The target was a type II toxin-antitoxin system RelE/ParE family toxin from Phenylobacterium.

Target sequence: MSWEVRRTRRAEADLVDIWIYIAADSPAAAERVILKLEAAEGRLAEFPEMAPLREDLLPGVRAWAVGDYLIFYRVEPDAVEILRILHGARDLDDLIGG

Starting antibody Fv, numbered sequentially along each chain: VH: EVQLLESGGGLVQPGGSLRLSCAASGFDFSEHPMAWVRQAPGKGLEWVSRIAMLMPVAHYADSVKGRFTISRDNSKNTLYLQMNSLRAEDTAVYYCAGSRGPSGDDRYFTVNGPFEHWGQGTLVTVSS VL: DIQMTQSPSSLSASVGDRVTITCRASQSISKSLAWYQQKPGKAPKLLIYKASTLQTGVPSRFSGSGSGTEFSLTISGLQPDDFATYYCQQYYNLPFTFGQGTKVEIK

Structure prediction before any mutation:
């Protein structure tokens, strides 16, 4: 069974926003955070159902914590689809508005 | 028609520097991770580096880390490789490559994909 | 790092033959495997990705199979244009790595 990682355009924009926010203080720290999130996406592709369902937030969506960030994703037949990547303390409202 | 056209190769002494360029056309450059792949004469393919689409986040093979820097300018549809502290073992044809995303779905990008687009290569020779 | 080992290193075959090239990964890469064709003096060309999905424009005589650690490329009814070197490549994890290549020569 093949599990590729796909990001929505909104999730890609989330990562860019995360990089911009952190890089204002430290481009090196921003890179480390992005690399950590990328590694987590890879782990989710390896173990697609390891994160719990969060149907209290969105139907069929799973959430995985990485430091201060949450990766919101859905399992598809041949892919893990990354829907959003949000900072848990400052960005939670964007999940609903998206 | 997709085209990737490398330039900047040549003969250089050990310890020297070169900057490679890759001009892209025929596709939406800003929506593809880009990479450099090299091939030493008579040898196989070796991945060198990859850069993200919209962030200056890059990854490097251990053999070049600290010496090579990948960059891109999406406004010019151009990929670059700055090569410093060159060694004899860096002698190779250097290919510009573009990664593939899932076809038929504009809403998603594939994070890791195969290299769908390749340039013709540019030869770098590092010799005293 | 994930090591990719191709077998055989070379083979000789005639037009019309069926040939199979194998590729083994040192750890599971699921189906994140591509096959490339390269002719002397030319850039590689993507043939197959996701282990078995044929790239647009590639003839149907090429097929791929496998998952996990063992993969194969099969050419059914070898044509003169198919004499080349073939590489497998994993894109599961960085660093992306290639097999050492399999040269397919005319018998």
């Amino acid at each position: 069974m093949s599990w590729e990682v796909r990001r929505t355009r909104r999730a890609e924009a989330d990562l860019v926003d995360i990089w911009i926010y952190i890089a204002a203080d430290s481009p090196a720290a921003a890179e480390r955070v992005i690399l950590k999130l990328e590694a987590a996406e890879g782990r989710l592709a390896e173990f697609p159902e390891m994160a719990p369902l969060r149907e209290d937030l969105l139907p069929g969506v799973r959430a995985w914590a990485v430091g201060d960030y949450l990766i919101f994703y859905r399992v598809e037949p041949d892919a893990v689809e990354i829907l959003r990547i949000l900072h848990g303390a400052r960005d939670l409202d964007d999940l609903i508005g998206g | 028609e997709v085209q990737l056209l490398e330039s900047g190769g040549g003969l250089v002494q050990p310890g020297g520097s070169l900057r490679l360029s890759c001009a892209a056309s025929g596709f939406d450059f800003s929506e593809h991770p880009m990479a450099w792949v090299r091939q030493a004469p008579g040898k196989g393919l070796e991945w060198v580096s990859r850069i993200a689409m919209l962030m200056p986040v890059a990854h490097y093979a251990d053999s070049v880390k600290g010496r090579f820097t990948i960059s891109r300018d999406n406004s010019k549809n151009t990929l670059y490789l700055q090569m410093n502290s060159l060694r004899a073992e860096d002698t190779a044809v250097y290919y510009c490559a573009g990664s593939r995303g899932p076809s038929g779905d504009d809403r998603y990008f594939t994070v890791n994909g195969p290299f769908e687009h390749w340039g013709q290569g540019t030869l770098v020779t590092v010799s005293s | 790092d994930i090591q990719m080992t191709q077998s055989p290193s070379s083979l000789s075959a005639s037009v019309g033959d069926r040939v199979t090239i194998t590729c083994r990964a040192s750890q599971s890469i699921s189906k994140s495997l591509a096959w490339y064709q390269q002719k002397p003096g030319k850039a590689p060309k993507l043939l197959i990705y996701k282990a078995s999905t044929l790239q647009t424009g590639v003839p149907s005589r090429f097929s791929g199979s496998g998952s996990g650690t063992e993969f194969s490329l099969t050419i059914s009814g070898l044509q003169p244009d198919d004499f080349a070197t073939y590489y497998c490549q994993q894109y599961y994890n960085l660093p992306f790595t290639f097999g050492q290549g399999t040269k397919v020569e005319i018998k």

All structures and changes in binding described here were predicted by a computational model, and none was measured.

## Candidate 1: VH Y108→Q

The calculation was indifferent to the CDR-H3 swap VH Y108→Q. The tyrosine had rested against target R6, T8 and E81, with a hydrogen bond to E81, and glutamine preserved all but the T8 contact. Nearby, VH D106 lost a backbone hydrogen bond to target R9, while VH D106 and R107 approached the like charges of target E81 and R9, respectively. A long polar side chain apparently could stand in for the ring, but the starting design remained the incumbent.

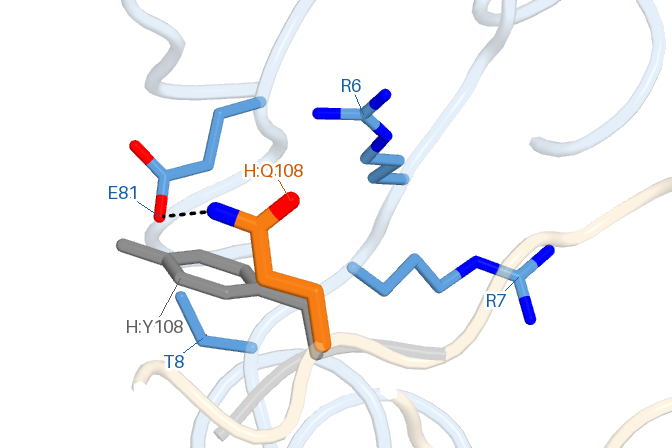
VH Y108→Q, with the old side chain in gray, the new one in orange, and target R6, R7, T8 and E81 in blue. In every panel, a dashed line is a polar contact in that particular model; only those that persist from model to model count as bonds in the text.

## Candidate 2: VL K50→Q

VL K50→Q, in CDR-L2, was neither favored nor disfavored. Lysine had formed a salt bridge with target D78 while lying close to the positive charge of target R6. Glutamine gave up both interactions and hydrogen-bonded to target E4. Removing an attraction together with a repulsion plausibly left the balance unchanged, and lysine was retained.

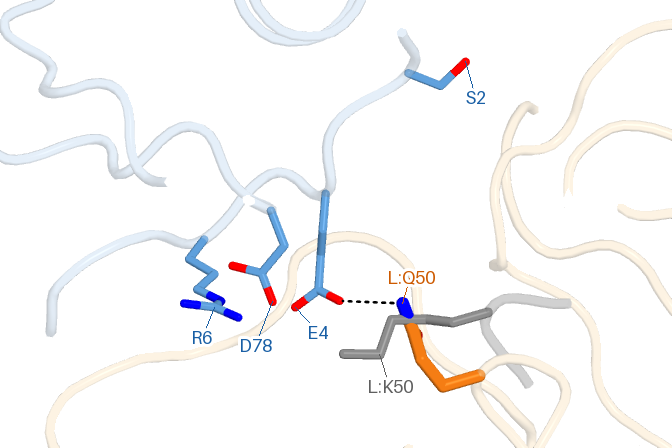
VL K50→Q beside target S2, E4, R6 and D78.

## Candidate 3: VH L54→I

The CDR-H2 swap VH L54→I was disfavored by the calculation and was dropped. Both isomers lay against V16 on a target helix, so the contacts did not explain the difference. Isoleucine branches closer to the backbone, which may have suited this loop less well.

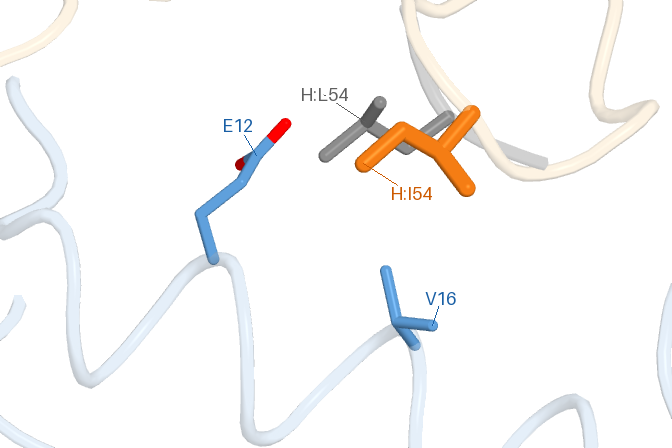
VH L54→I with target E12 and V16.

## Candidate 4: VH E31→D

Shortening a CDR-H1 side chain through VH E31→D left predicted binding about the same. Glutamate had reached target R9 to form a salt bridge, whereas aspartate only grazed it. That bridge therefore seemed to contribute little, as is common for charge pairs that compete with water. The incumbent kept its glutamate.

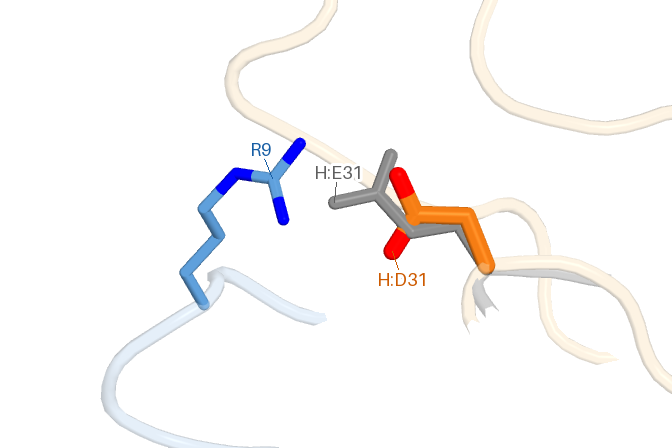
VH E31→D near target R9.

## Candidate 5: VH M55→I

The calculation favored VH M55→I, in CDR-H2, and this candidate became the incumbent. Methionine had occupied a hydrophobic patch formed by the target's helical residues L15, V16, W19 and I34. Isoleucine held all of these except L15, and VH V57 gained a contact with target W19. The shorter, less flexible side chain may have cost less to immobilize, or may have let the loop settle more closely around the tryptophan.

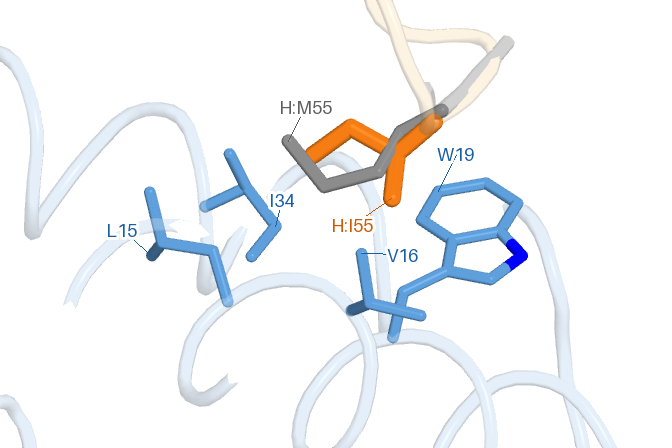
VH M55→I among target L15, V16, W19 and I34.

## Candidate 6: VH V111→I

VH V111→I, in CDR-H3, was strongly disfavored and was not kept. Valine had made a backbone-to-backbone hydrogen bond with V5 on a target strand, with its side chain against target V5 and R7. Isoleucine made the same contacts, leaving the penalty without a visible cause. One possibility was that the paired backbones fixed this residue too firmly to accommodate an extra carbon.

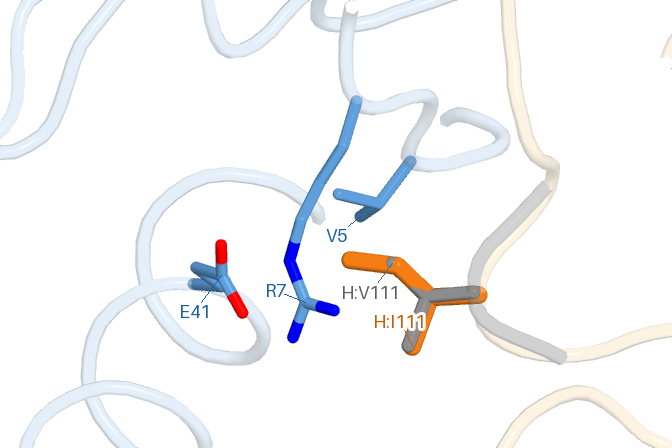
VH V111→I with target V5, R7 and E41.

## Candidate 7: VH M53→K

Placing a positive charge in CDR-H2 with VH M53→K made no appreciable difference to the calculation. Methionine had leaned on target E12, and lysine turned that contact into a salt bridge. However, the new charge also lay near target R9, and VH F109 lost its packing against that arginine. With opposite charges so close together on the target, the gain and the costs probably cancelled. Methionine stayed.

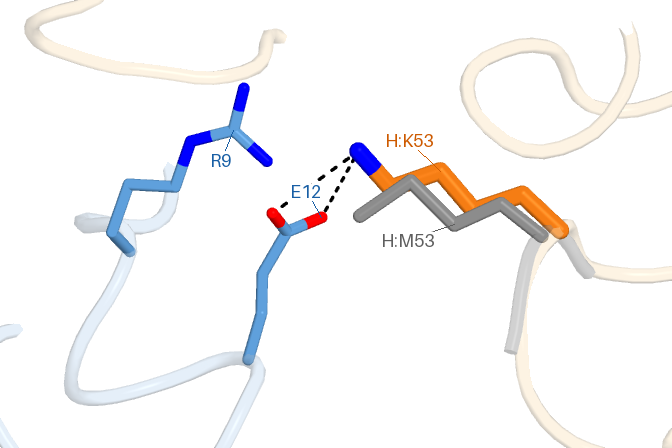
VH M53→K alongside target R9 and E12.

## Candidate 8: VH P56→L

The calculation strongly disfavored the CDR-H2 swap VH P56→L, and the incumbent stood. Proline had rested against target W19, but the leucine variant could not be placed reliably on the target, so its contacts were unknown. Because proline restricts the backbone, its removal may have disturbed the shape of the loop as well as the fit against the tryptophan.

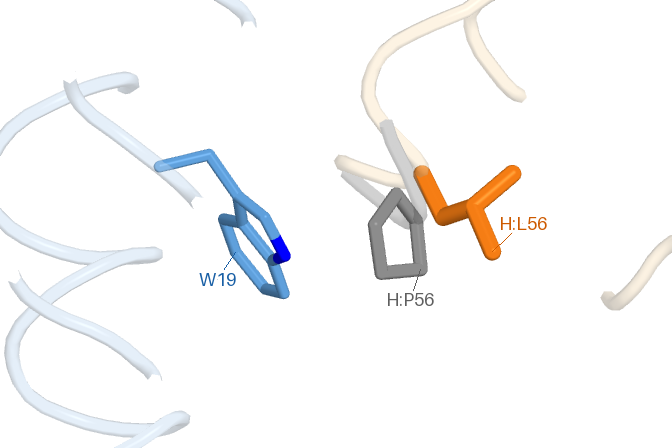
VH P56→L with target W19.

## Candidate 9: VH V111→T

VH V111→T, in CDR-H3, was heavily disfavored and was discarded. Threonine retained both the backbone hydrogen bond to target V5 and the packing against target V5 and R7, so the contacts again gave no explanation. It resembles valine in shape but replaces a methyl group with a hydroxyl, which may have been costly to bury. Together with the isoleucine result, this suggested a site sensitive to both size and polarity.

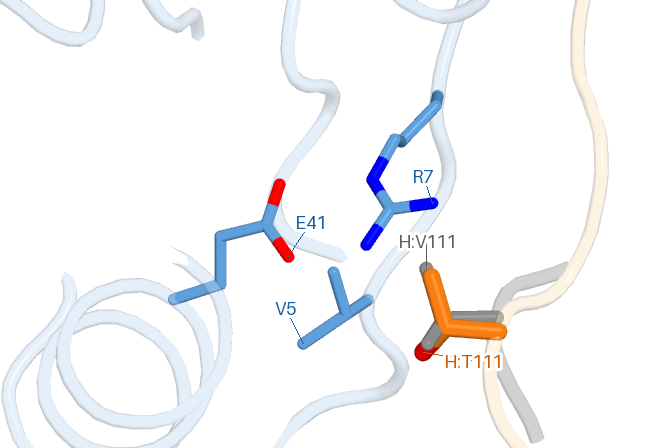
VH V111→T beside target V5, R7 and E41.

## Candidate 10: VL L94→Y

The CDR-L3 swap VL L94→Y was strongly favored by the calculation and joined VH I55 in a new incumbent. Neither leucine nor tyrosine made a persistent contact with the target at this position. The gain at the interface appeared elsewhere, as a hydrogen bond from VH Y108 to target R6. The tyrosine may have acted indirectly, perhaps by supporting the conformation of CDR-H3, although the contacts alone did not account for so large an effect.

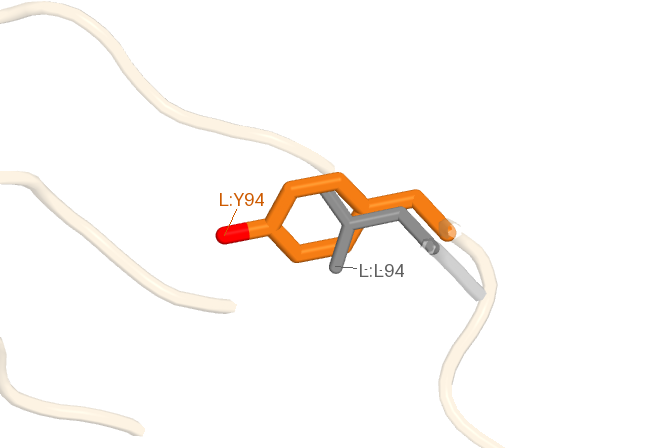
VL L94→Y, with no target residue near enough to be drawn.

## Candidate 11: VH L54→N

With VH L54→N in CDR-H2, the candidate came out level with the incumbent and was not adopted. Asparagine only brushed target V16, against which leucine had packed. VH I55 lost a contact with target L15 that it had made in the current incumbent, while VH D106 gained a backbone hydrogen bond to target R9. Since a polar residue was tolerated where isoleucine was not, shape near the backbone seemed more important here than hydrophobicity.

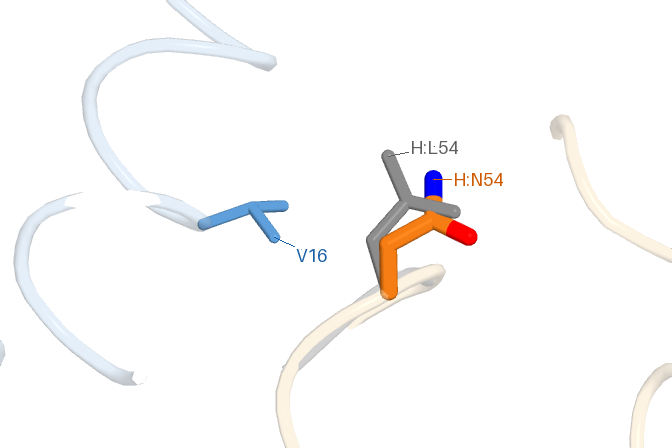
VH L54→N near target V16.

## Candidate 12: VH T110→W

The calculation showed no clear preference for or against VH T110→W in CDR-H3. Threonine had contacted target E4, whereas tryptophan spread across target E4, V5, R6 and A79. VH R100 gained a salt bridge to target E4, VH D106 gained a backbone hydrogen bond to target R9, and VL K50 no longer lay near target R6, although VH I55 lost target L15. The broader interface brought no predicted benefit, possibly because covering charged residues carries a desolvation cost. Threonine was kept.

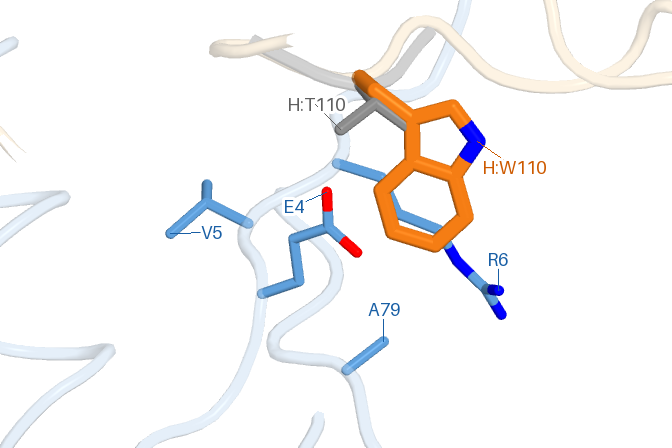
VH T110→W with target E4, V5, R6 and A79.

## Candidate 13: VH F109→Y

Adding a hydroxyl in CDR-H3 through VH F109→Y was disfavored, and the incumbent was unchanged. Phenylalanine had paired its backbone with that of target R7 and laid its ring against target R9 and E12. Tyrosine preserved these contacts and added a hydrogen bond to R9. The new bond may not have repaid the cost of stripping water from the hydroxyl or making room for it.

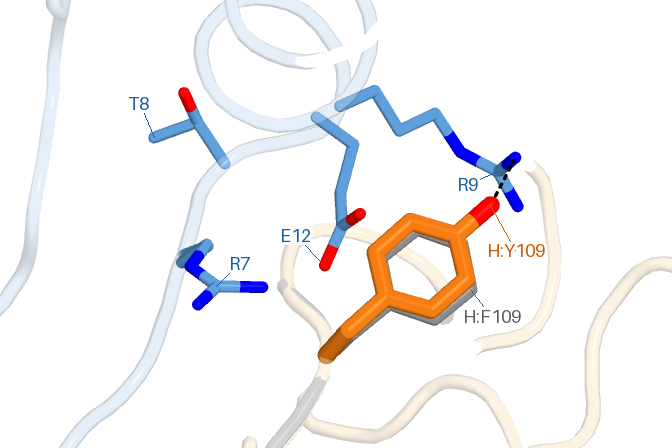
VH F109→Y among target R7, T8, R9 and E12.

## Candidate 14: VH P56→L with VL Y94

The CDR-H2 swap VH P56→L, now made in the incumbent carrying VL Y94, was strongly disfavored and was set aside. Leucine had no lasting contact to replace that of proline with target W19. VH V57 also lost its hold on W19, and the hydrogen bond between VH Y108 and target R6 disappeared. Losses in both CDR-H2 and CDR-H3 were consistent with proline helping to seat the binder as a whole.

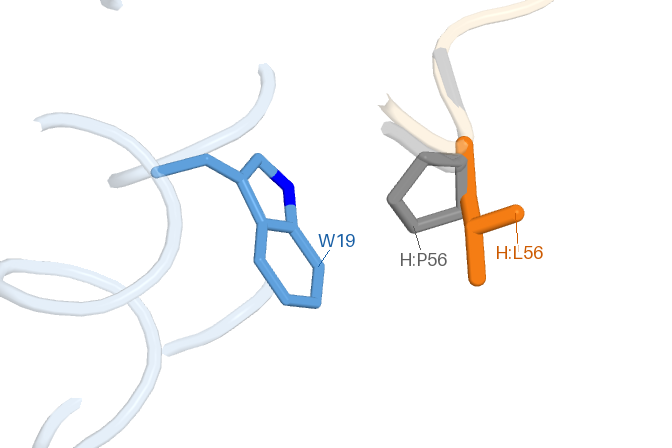
VH P56→L shown with target W19.

## Candidate 15: VH I55→F

VH I55→F, in CDR-H2, proved neutral in the calculation. Phenylalanine engaged target L15, V16, W19 and I34, just as isoleucine did in the incumbent. The hydrophobic patch appeared to have room for an aromatic ring without rewarding the extra bulk, and isoleucine was carried forward.

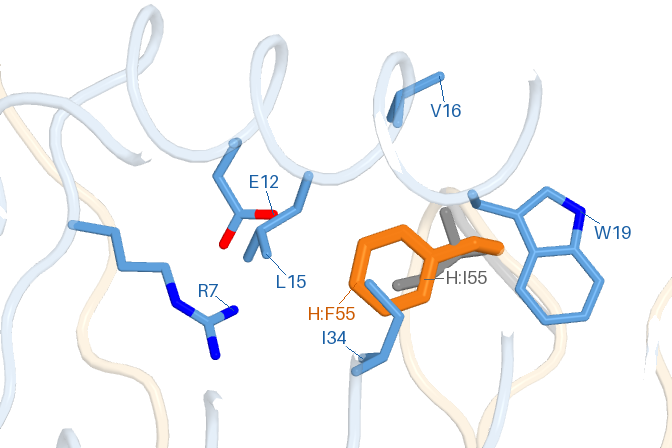
VH I55→F with target R7, E12, L15, V16, W19 and I34.

## Candidate 16: VH M53→G

Removing a CDR-H2 side chain with VH M53→G was sharply disfavored, so methionine remained. Glycine lost the contact with target E12, while VH V57 parted from target W19 and VH Y108 lost its hydrogen bond to target R6. As lysine had been tolerated, the position seemed to need a long side chain more than methionine specifically. The backbone freedom of glycine may also have loosened the loop.

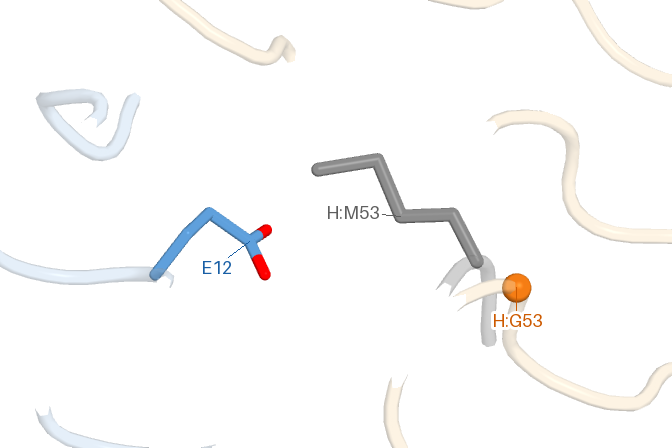
VH M53→G near target E12.

## Candidate 17: VH R107→I

The calculation disfavored VH R107→I in CDR-H3, and the swap was not retained. Arginine had made only glancing contact with target T8, R9 and E81, and isoleucine similarly skimmed target R7, T8 and R9. The neighboring VH D106, however, lost the salt bridge to target R9 that it formed in the incumbent. Arginine may thus have helped to position its neighbor, a role that a branched hydrophobic residue could not fill.

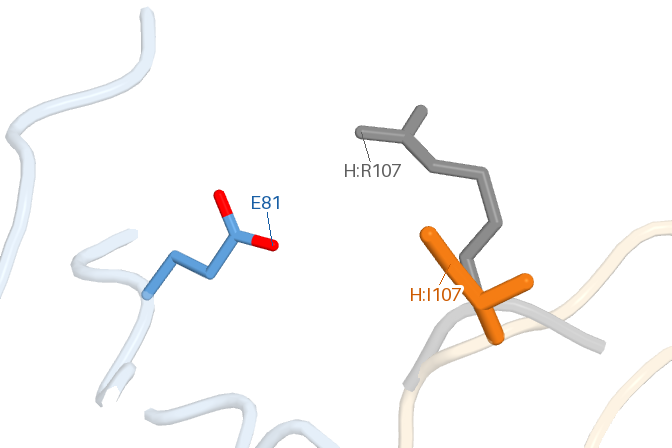
VH R107→I with target E81.

## Candidate 18: VH F109→N

VH F109→N, in CDR-H3, was strongly disfavored and did not replace the incumbent. Asparagine kept the backbone hydrogen bond to target R7 but lost the ring's packing against target R9 and E12. VH Y108 exchanged its hydrogen bond to target R6 for one to E81 and gained contact with T8. VH D106 gained a backbone hydrogen bond to target R9, and VH I55 lost target L15. The added polar bonds apparently could not compensate for the missing aromatic surface.

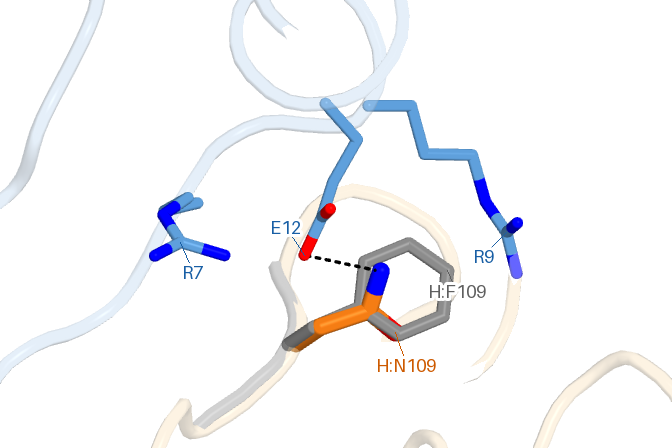
VH F109→N beside target R7, R9 and E12.

## The resulting design and the target's preferences

The best design was candidate 10, which combined VH M55→I / VL L94→Y and was strongly favored by the calculation over the starting Fv.

Final sequence: VH: EVQLLESGGGLVQPGGSLRLSCAASGFDFSEHPMAWVRQAPGKGLEWVSRIAMLIPVAHYADSVKGRFTISRDNSKNTLYLQMNSLRAEDTAVYYCAGSRGPSGDDRYFTVNGPFEHWGQGTLVTVSS VL: DIQMTQSPSSLSASVGDRVTITCRASQSISKSLAWYQQKPGKAPKLLIYKASTLQTGVPSRFSGSGSGTEFSLTISGLQPDDFATYYCQQYYNYPFTFGQGTKVEIK

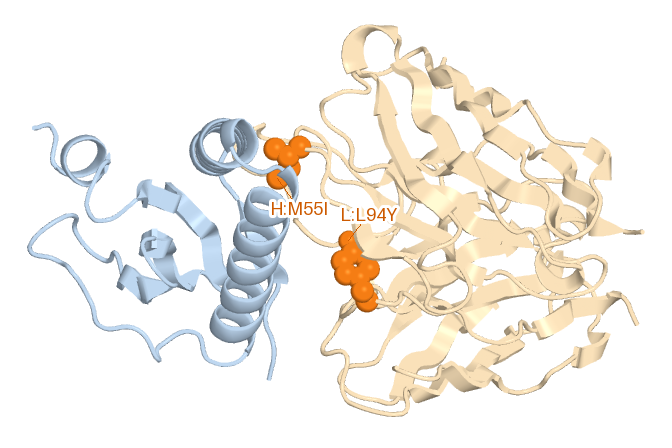
The final complex, with the target in pale blue, the binder in pale orange, and the side chains from VH M55→I / VL L94→Y as orange spheres.

The predictions favored a binder that engaged two target surfaces. On the helical patch of target L15, V16, W19, I34 and L35, they favored a hydrophobic CDR-H2, with isoleucine or phenylalanine at VH 55 and proline at VH 56, next to the unvaried VH V57. A long side chain at VH 53, either methionine or lysine, suited the adjacent target E12. Along the target strand, CDR-H3 paired its backbone with target V5 and R7, and the preferred side chains were phenylalanine at VH 109 and valine at VH 111. Tyrosine at VL 94 and arginine at VH 107 were also preferred, probably for indirect support.

The predictions weighed most heavily against glycine at VH 53, leucine at VH 56, asparagine at VH 109, and isoleucine or threonine at VH 111. They also disfavored tyrosine at VH 109 and isoleucine at VH 54 or 107. VH 31, 108 and 110 and VL 50 each tolerated the single alternative tried. Overall, the calculation favored preserving close nonpolar fit and, by inference, loop shape, while extra contacts or polar bonds did not by themselves improve predicted binding.